Minibinder design against methionine--tRNA ligase

The target was methionine--tRNA ligase.

Target sequence: MEMQAKPQVTLQEFQNLDLRVGKILEVEAIRGSKKLYKIKVDLGELGKRQTVAGLAPYYEAGELIGKKVVFLTNLKPARLAGELSEGMILAAESNGKVSLLTTDGEIPEGARIL

Starting binder sequence: MKEYLKKFTKKELLEFIYIALEEMIDFENNISRPEAEDYGEEYEIRLDALFDLYDNDPKEYEKLYDKVYEEKKKQ

Here is the predicted structure of the unmutated complex.
Amino acid sequence: MEMQAKPQVTLQEFQNLDLRVGKILEVEAIRGSKKLYKIKVDLGELGKRQTVAGLAPYYEAGELIGKKVVFLTNLKPARLAGELSEGMILAAESNGKVSLLTTDGEIPEGARIL
Amino acid sequence: MKEYLKKFTKKELLEFIYIALEEMIDFENNISRPEAEDYGEEYEIRLDALFDLYDNDPKEYEKLYDKVYEEKKKQ
């Protein structure tokens, strides 16, 4: 029902997103939540960032540690379930399945996503 | 319980908890998280009340969570 295509964007609008390769360093369950993790991500030269994501139904905390992810770095910060979230890990979702986006081969944390 | 929360009645604290649960369950149901727009003092008070219940009466916390979850499931 809500899967309609979004309007077109310009190349410049896409390039306004600062997407980087990140590496998950730490994952903690959030108090009182069955689905939310607080996740610390290493973005190389950009430093470390915390984000909040509803990944617990799909990933154990331990299996997330060390994964390379696509991270949106210039999302406006928010407080989610009492925790500061400064960016977003990208995931694909289909029919109740969730899969994180990652790099196909070796590339360092902080690399730009084009 | 944080000292400042003791100023509120039980009815007020339950209302804070209910609203905080609704917000938390909304976040839980969105894998691609929307930005939360409310950073104000009221938001912090509601979260403090919620976590106080979680810490001090986890069985009641679970009952309320399940109630709110089922109510939102109708959407």
């Amino acid at each position: 029902m809500e899967m309609q295509a979004k309007p077109q964007v310009t190349l410049q609008e896409f390039q306004n997103l600062d997407l980087r390769v990140g590496k998950i360093l730490e994952v903690e369950a959030i108090r009182g939540s069955k689905k939310l993790y607080k996740i610390k991500v290493d973005l190389g030269e950009l430093g470390k960032r915390q984000t909040v994501a509803g990944l617990a139904p799909y990933y154990e905390a331990g299996e997330l540690i060390g994964k390379k992810v696509v991270f949106l770095t210039n999302l406006k910060p928010a407080r989610l379930a009492g925790e500061l979230s400064e960016g977003m890990i990208l995931a694909a979702e289909s029919n109740g399945k969730v899969s994180l986006l990652t790099t196909d081969g070796e590339i360092p944390e902080g690399a730009r996503i084009l | 319980m944080k000292e400042y929360l003791k100023k509120f009645t039980k009815k007020e604290l339950l209302e804070f908890i209910y609203i905080a649960l609704e917000e938390m369950i909304d976040f839980e149901n969105n894998i691609s998280r929307p930005e939360a727009e409310d950073y104000g003092e009221e938001y912090e008070i509601r979260l403090d009340a919620l976590f106080d219940l979680y810490d001090n009466d986890p069985k009641e916390y679970e009952k309320l969570y399940d109630k709110v979850y089922e109510e939102k499931k109708k959407q």

All structures and binding effects described here came from computation rather than measurement.

Mutant 1. The starting binder, the first baseline, received p.Phe27Leu and p.Ser32Asn. Phe27, in helix 2, had rested against target Leu80, while the loop residue Ser32 grazed target Met88. The pair was predicted to be neutral and was not kept. Leu27 reached target Leu36, Leu80 and Ala81, and Asn32 met Met88 and hydrogen-bonded to the Ile89 backbone. Losses elsewhere, including binder Tyr39's bonds to the target backbone, may have offset these gains.

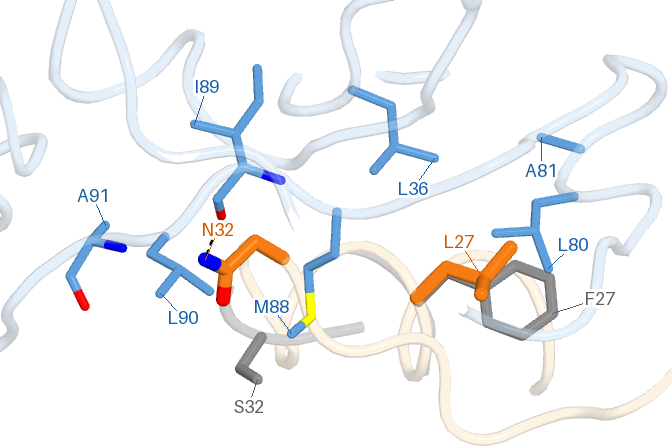
Replacements p.Phe27Leu and p.Ser32Asn near target Leu36, Leu80, Ala81, Met88 and Ile89, with old side chains gray, new ones orange and target residues blue. The close-ups each come from a single predicted structure, whose polar contacts are dashed; the discussion ignores those that don't recur across predictions.

Mutant 2. The replacement p.Pro34Val altered a binder loop residue that only brushed target Leu80. The modelled interaction was essentially unchanged, and the baseline stood. Valine made the same marginal contact, suggesting that neither side chain contributed much.

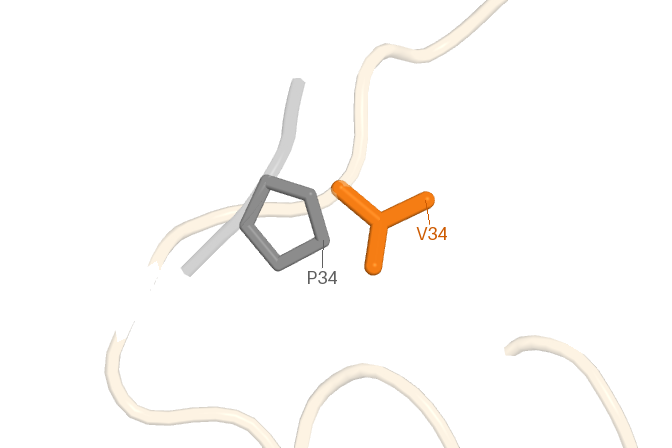
Replacement p.Pro34Val, with no target residue near enough to be drawn.

Mutant 3. Next came p.Met24Tyr and p.Ser32Leu. Met24, in helix 2, had lain against target Gly32, Ser33 and Ala81, and Ser32 at the edge of target Met88. The modelled interaction got weaker. Tyr24 added hydrogen bonds to the backbone of target Arg31 and Ser33, and Leu32 packed against Met88, but binder Glu28, Tyr65 and Asp66 lost contacts with target Lys34. Accommodating the larger side chains may have cost that grip.

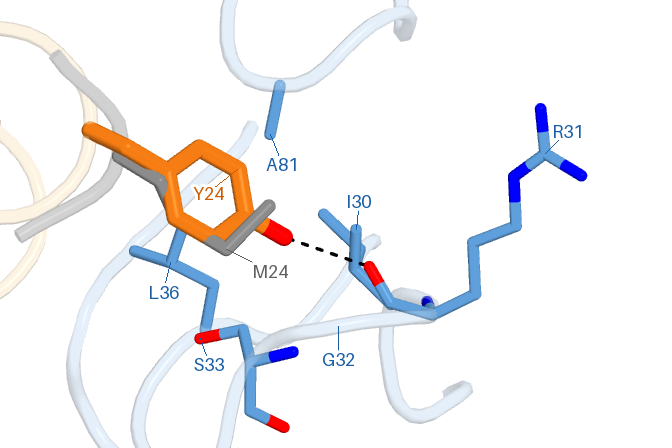
Replacement p.Met24Tyr among target Arg31, Gly32, Ser33, Leu36 and Ala81.

Mutant 4. This mutant combined p.Pro34Tyr, at the loop position skimming target Leu80, with p.Tyr61Lys in helix 4. Tyr61 had covered target Gly32 and hydrogen-bonded to its backbone. The combination was predicted to be deleterious, and no reliable binding arrangement emerged. Glycine leaves the backbone exposed for a flat ring to lie on, a role lysine would probably fill poorly, although the loop replacement could also have contributed.

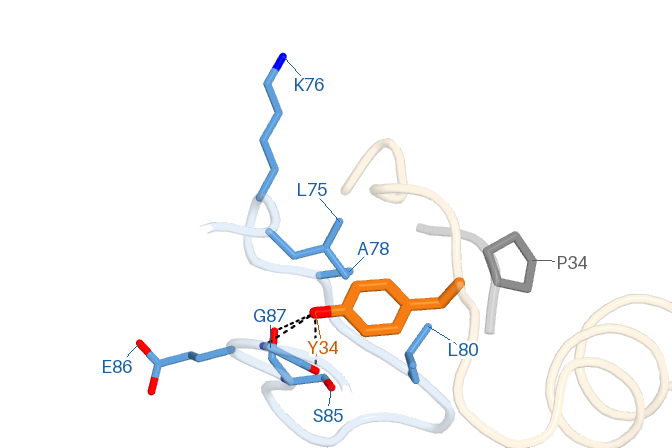
Replacement p.Pro34Tyr near target Leu75, Lys76, Ala78 and Leu80.

Mutant 5. The replacements were p.Glu28Gln in helix 2 and p.Asp66Arg in helix 4. Glu28 had hydrogen-bonded to target Ser33 and the Lys34 backbone while lying against Lys35 and Leu36, and Asp66 had formed a salt bridge with Lys34. Together they weakened the modelled interaction. Gln28 kept the Ser33 bond but lost the backbone bond, and Arg66 put a positive charge beside Lys34. Removing acids from a lysine-rich loop was a likely cause, though their separate effects were unresolved.

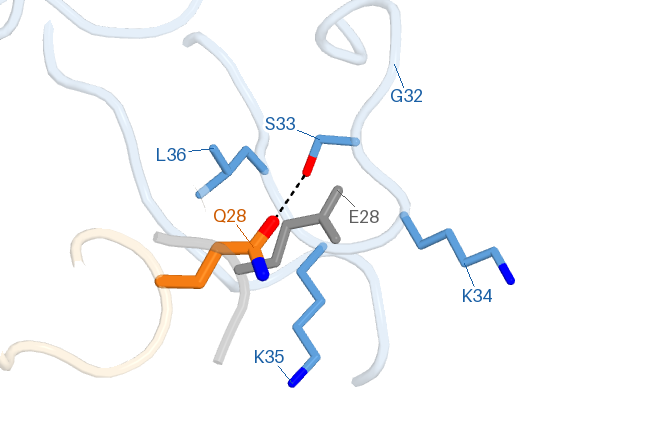
Replacement p.Glu28Gln beside target Ser33, Lys34, Lys35 and Leu36.

Mutant 6. In p.Glu62Ser, the altered residue was another helix 4 acid paired with target Lys34. The effect was predicted to be neutral, so Glu62 stayed. Serine made no stable contact with the target. The salt bridge appeared dispensable, perhaps because binder Asp66 could still pair with the same lysine.

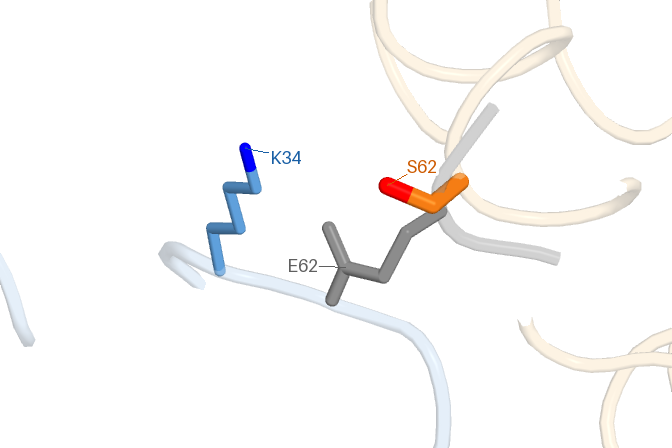
Replacement p.Glu62Ser near target Lys34.

Mutant 7. Binder Tyr43, in helix 3, had leaned on target Arg79 and hydrogen-bonded to the backbone of Arg79 and Ala81. With p.Tyr43Leu, the modelled interaction got weaker, and the binder could not be placed with confidence. Leucine has neither the hydroxyl nor the reach of tyrosine, so this single replacement suggested that the polar ring helped position the starting binder.

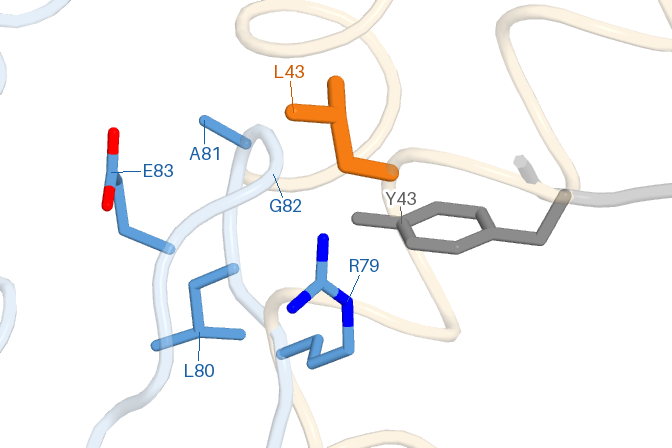
Replacement p.Tyr43Leu, overlaid on the baseline pose, near target Arg79, Leu80 and Ala81.

Mutant 8. Here p.Arg33Glu accompanied p.Tyr61Arg. The binder's loop residue Arg33 had packed against target Leu80, and Tyr61 had covered and bonded to target Gly32. The pair was predicted to be strongly deleterious, leaving no dependable model of the complex. As in mutant 4, a cation had replaced the ring near target Lys34, where it might be repelled. The shorter, acidic Glu33 may also have suited the hydrophobic Leu80 poorly.

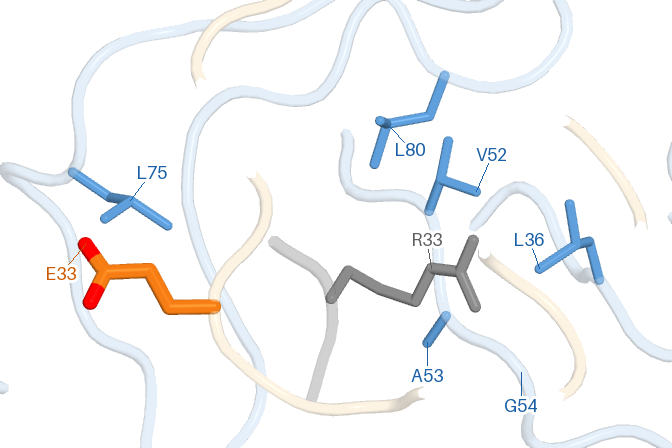
Replacement p.Arg33Glu, overlaid on the baseline pose, near target Leu36, Val52, Leu75 and Leu80.

Mutant 9. The binder received p.Glu28Leu and p.Phe51Glu. Glu28 had supplied hydrogen bonds to target Ser33 and Lys34, while Phe51, in helix 3, had lain against target Arg31 and Ala81. The modelled interaction got much weaker, and the binder's placement was uncertain. Leucine's side chain cannot hydrogen-bond, and glutamate lacks a broad nonpolar face, so either replacement could have removed an anchor.

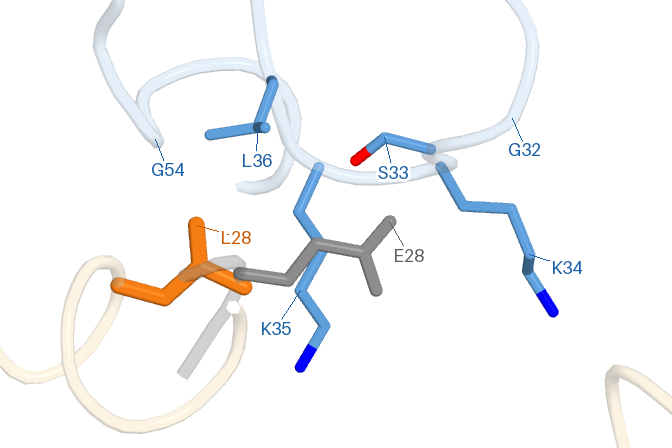
Replacement p.Glu28Leu beside target Ser33, Lys34, Lys35 and Leu36.

Mutant 10. Both p.Leu47Glu and p.Phe51Asn fell in helix 3, where Leu47 and Phe51 had shared target Ala81 and Phe51 also touched Arg31. They were predicted to be deleterious, with no trustworthy bound pose. Small polar or charged side chains were probably poor cover for the alanine's methyl group and the arginine's hydrocarbon stem.

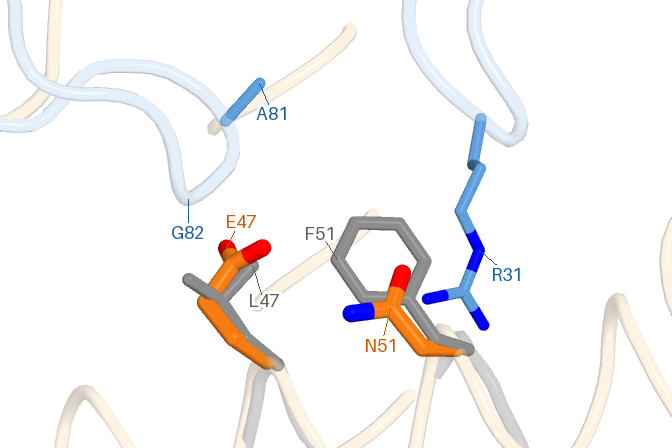
Replacements p.Leu47Glu and p.Phe51Asn, overlaid on the baseline pose, near target Arg31, Ala81 and Gly82.

Mutant 11. This mutant paired p.Met24Ile with p.Leu47Tyr. Met24 had touched target Gly32, Ser33 and Ala81, and Leu47 had also touched Ala81. The modelled interaction got stronger, and the mutant became the baseline. Ile24 retained only the Ser33 contact, and Tyr47 sat against Ala81. The binder shifted, bringing its Glu23 against target Leu80 and its Phe27 against target Leu36 and Val52, while its Tyr39 lost backbone hydrogen bonds. The benefit may have come from this reseating and could not be assigned to either replacement alone.

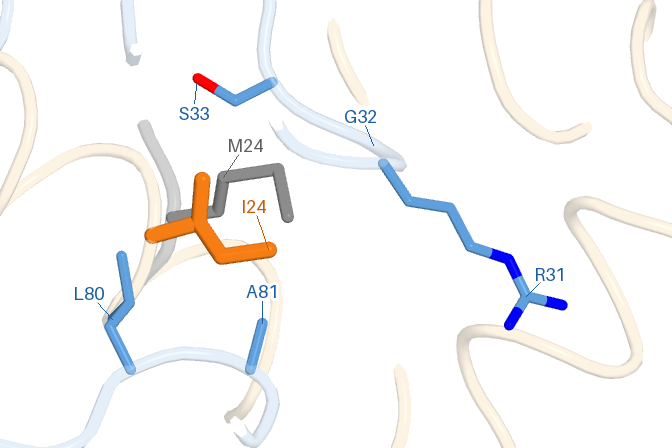
Replacement p.Met24Ile near target Gly32, Ser33, Leu80 and Ala81.

Mutant 12. The replacements p.Glu23Asp and p.Glu28Asp each shortened a helix 2 acid. Glu23 had rested on target Leu80, and Glu28 had bonded to target Ser33 and Lys34 while packing against Lys35 and Leu36. The pair was predicted to be deleterious. Asp23 no longer held a contact. Asp28 still hydrogen-bonded to the loop but left Leu36, and binder Asn29 lost its bond to target Lys35. Since charge was preserved, side-chain length probably mattered at one or both positions.

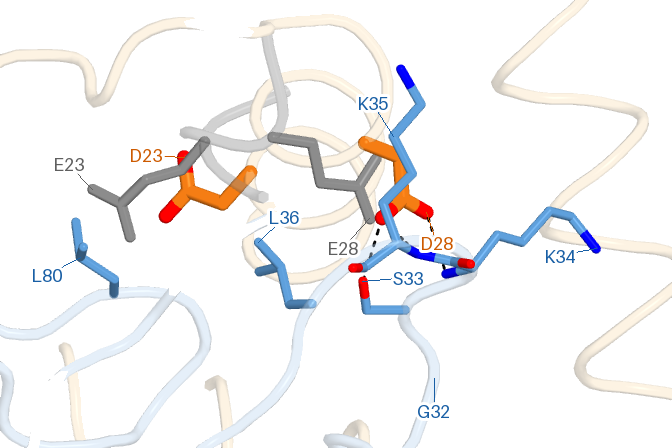
Replacements p.Glu23Asp and p.Glu28Asp near target Ser33, Lys34, Lys35, Leu36 and Leu80.

Mutant 13. Next, p.Phe27Ile was combined with p.Asp55Glu. Phe27 had contacted target Leu36, Val52 and Leu80, and Asp55, in helix 3, had paired with target Arg31. The result was predicted to be beneficial, and both replacements entered the baseline. Ile27 kept Leu36 and Leu80, Glu55 kept the salt bridge, and binder Ile24 reached target Ala81. A compact side chain may have fitted the leucines better, but the contacts did not clearly explain the gain, especially as binder Glu35 and Glu37 lost salt bridges to target Lys76.

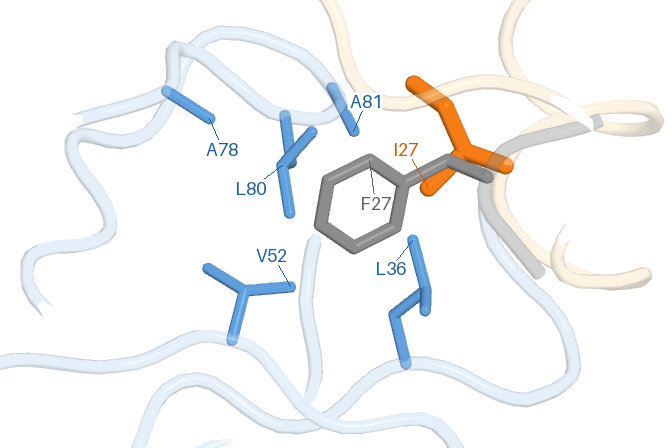
Replacement p.Phe27Ile among target Leu36, Val52, Leu80 and Ala81.

Mutant 14. The binder received p.Pro34Gly and p.Tyr47Leu. In this baseline, Pro34 had formed a backbone-to-backbone hydrogen bond with target Arg79, and Tyr47 had covered target Ala81. The modelled interaction became far weaker. Leu47 still touched Ala81, but Gly34 made no lasting contact, and binder Arg33 lost its hold on target Leu75 and Lys76. Glycine's flexibility may have loosened the binder loop, although the loss of the ring at 47 could have shared the blame.

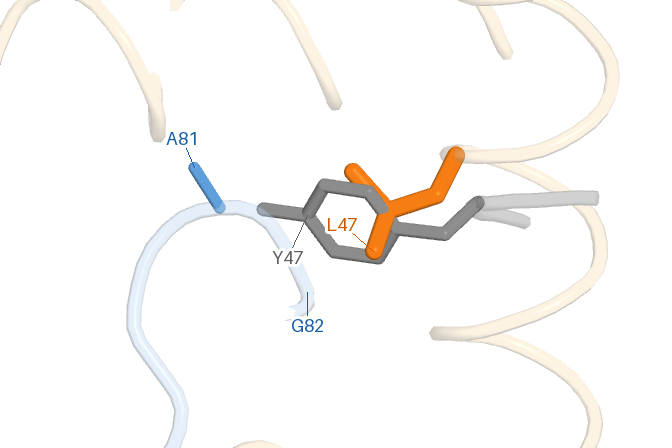
Replacement p.Tyr47Leu beside target Ala81 and Gly82.

Mutant 15. In p.Pro34Glu with p.Phe51Arg, the residues replaced were the proline bonded to the target Arg79 backbone and the ring lying on target Arg31. This mutant was predicted to be deleterious. Glu34 only grazed target Ala78, and binder Arg33 again lost Leu75 and Lys76. Arg51 gained a salt bridge to target Glu83 and a bond to the Ala81 backbone, but brought its charge close to Arg31. Repulsion, a disturbed loop or both probably outweighed the new bonds.

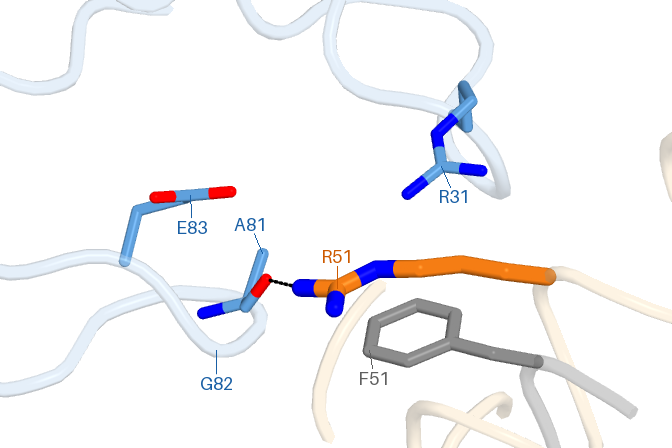
Replacement p.Phe51Arg among target Arg31, Ala81, Gly82 and Glu83.

Mutant 16. The helix 3 replacements p.Tyr47Gln and p.Glu55Asp changed the ring on target Ala81 and the acid paired with target Arg31. The modelled interaction got weaker. Gln47 only skimmed Ala81 and Gly82, whereas Asp55 preserved the salt bridge. Reduced packing at 47 was the more visible explanation, though the shorter acid was not tested alone.

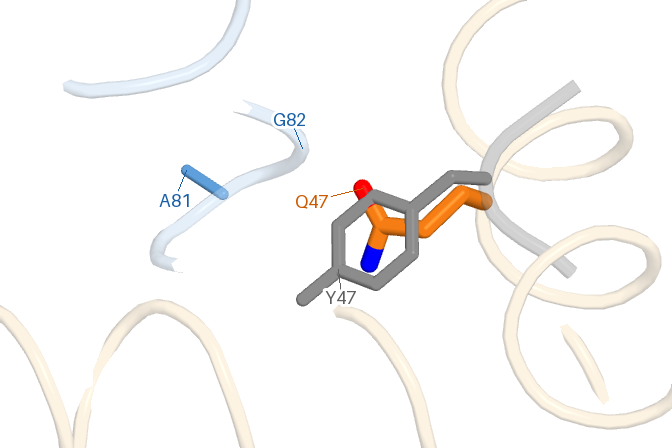
Replacement p.Tyr47Gln beside target Ala81 and Gly82.

Mutant 17. The single replacement p.Tyr61Trp altered the helix 4 ring that had covered target Gly32 and bonded to its backbone. It was predicted to be beneficial and was carried forward. Trp61 kept that bond and extended its packing across target Ser33 and Lys34, while binder Glu28 gained a bond to the target Lys35 backbone. The indole probably suited this loop by offering a broader flat face while retaining a hydrogen-bond donor.

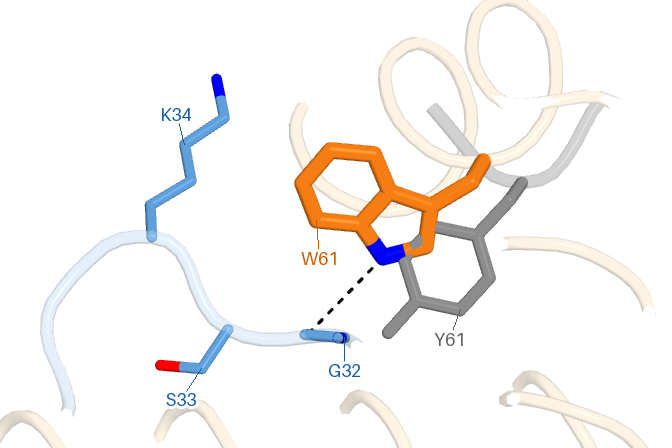
Replacement p.Tyr61Trp against target Gly32, Ser33 and Lys34.

Mutant 18. The replacements p.Ile24Glu and p.Ile27Thr both lay in helix 2. Ile24 had contacted target Gly32, Ser33 and Ala81, and Ile27 had contacted target Leu36 and Leu80. The pair was predicted to be strongly deleterious, and no convincing complex was obtained. Putting a charge and a hydroxyl into this largely nonpolar patch probably sacrificed packing and made burial costly.

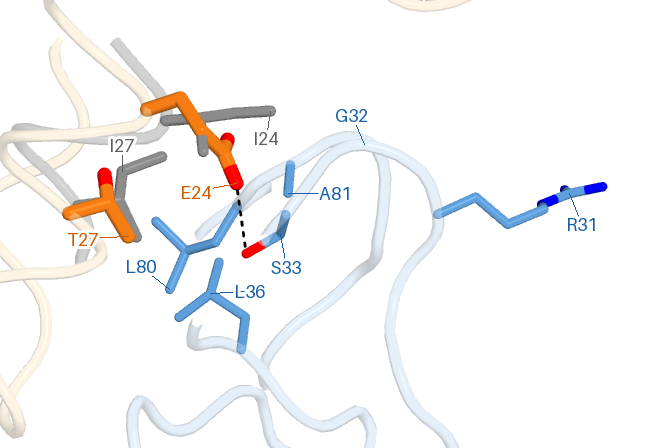
Replacements p.Ile24Glu and p.Ile27Thr near target Gly32, Ser33, Leu36, Leu80 and Ala81.

The best design was mutant 17, which carried p.Met24Ile, p.Phe27Ile, p.Leu47Tyr, p.Asp55Glu and p.Tyr61Trp. Its modelled interaction was far stronger than that of the starting binder, and its interface was predicted with confidence.

Final binder sequence: MKEYLKKFTKKELLEFIYIALEEIIDIENNISRPEAEDYGEEYEIRYDALFDLYENDPKEWEKLYDKVYEEKKKQ

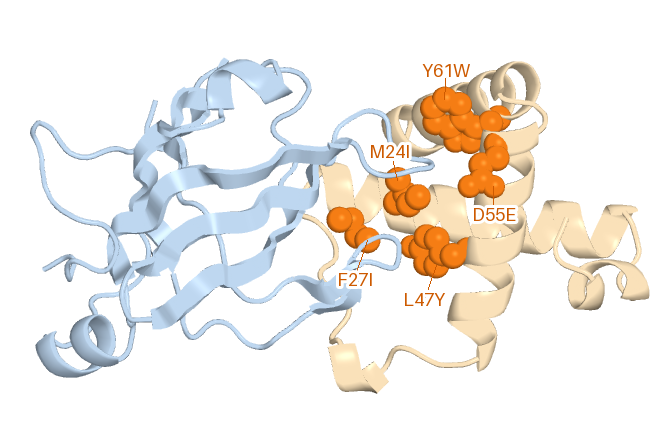
The final complex, with the target pale blue, the binder pale orange and side chains differing from the start as orange spheres.

The predictions favored a binder that gripped two target segments, Arg31 to Leu36 and Leu75 to Gly82. Nonpolar packing came from binder Ile24 and Ile27 against target Ala81, Leu36 and Leu80, with rings at binder 47 over Ala81 and at 51 and 54 against Arg31. The clearest single gain was a large, hydrogen-bonding aromatic at binder 61, spread over target Gly32 to Lys34.

Around this packing, the models favored acids facing the target's basic residues: binder Glu28 bonding into the Ser33 to Lys35 loop, Glu55 at Arg31, and Asp66 and the more dispensable Glu62 at Lys34. In the final model, the binder loop from Arg33 to Tyr39 followed target Leu75 to Arg79 through packing and backbone bonds, with binder Glu35 and Glu37 again paired with Lys76.

Although most evidence came from paired replacements, the predictions argued against cations near target Arg31 or Lys34, small polar or charged residues at binder 24, 27, 47 and 51, and shortening or neutralizing Glu28. They also favored keeping binder Tyr43, whose replacement hurt the starting design, and Pro34, where only valine, tested in the starting design, appeared tolerated.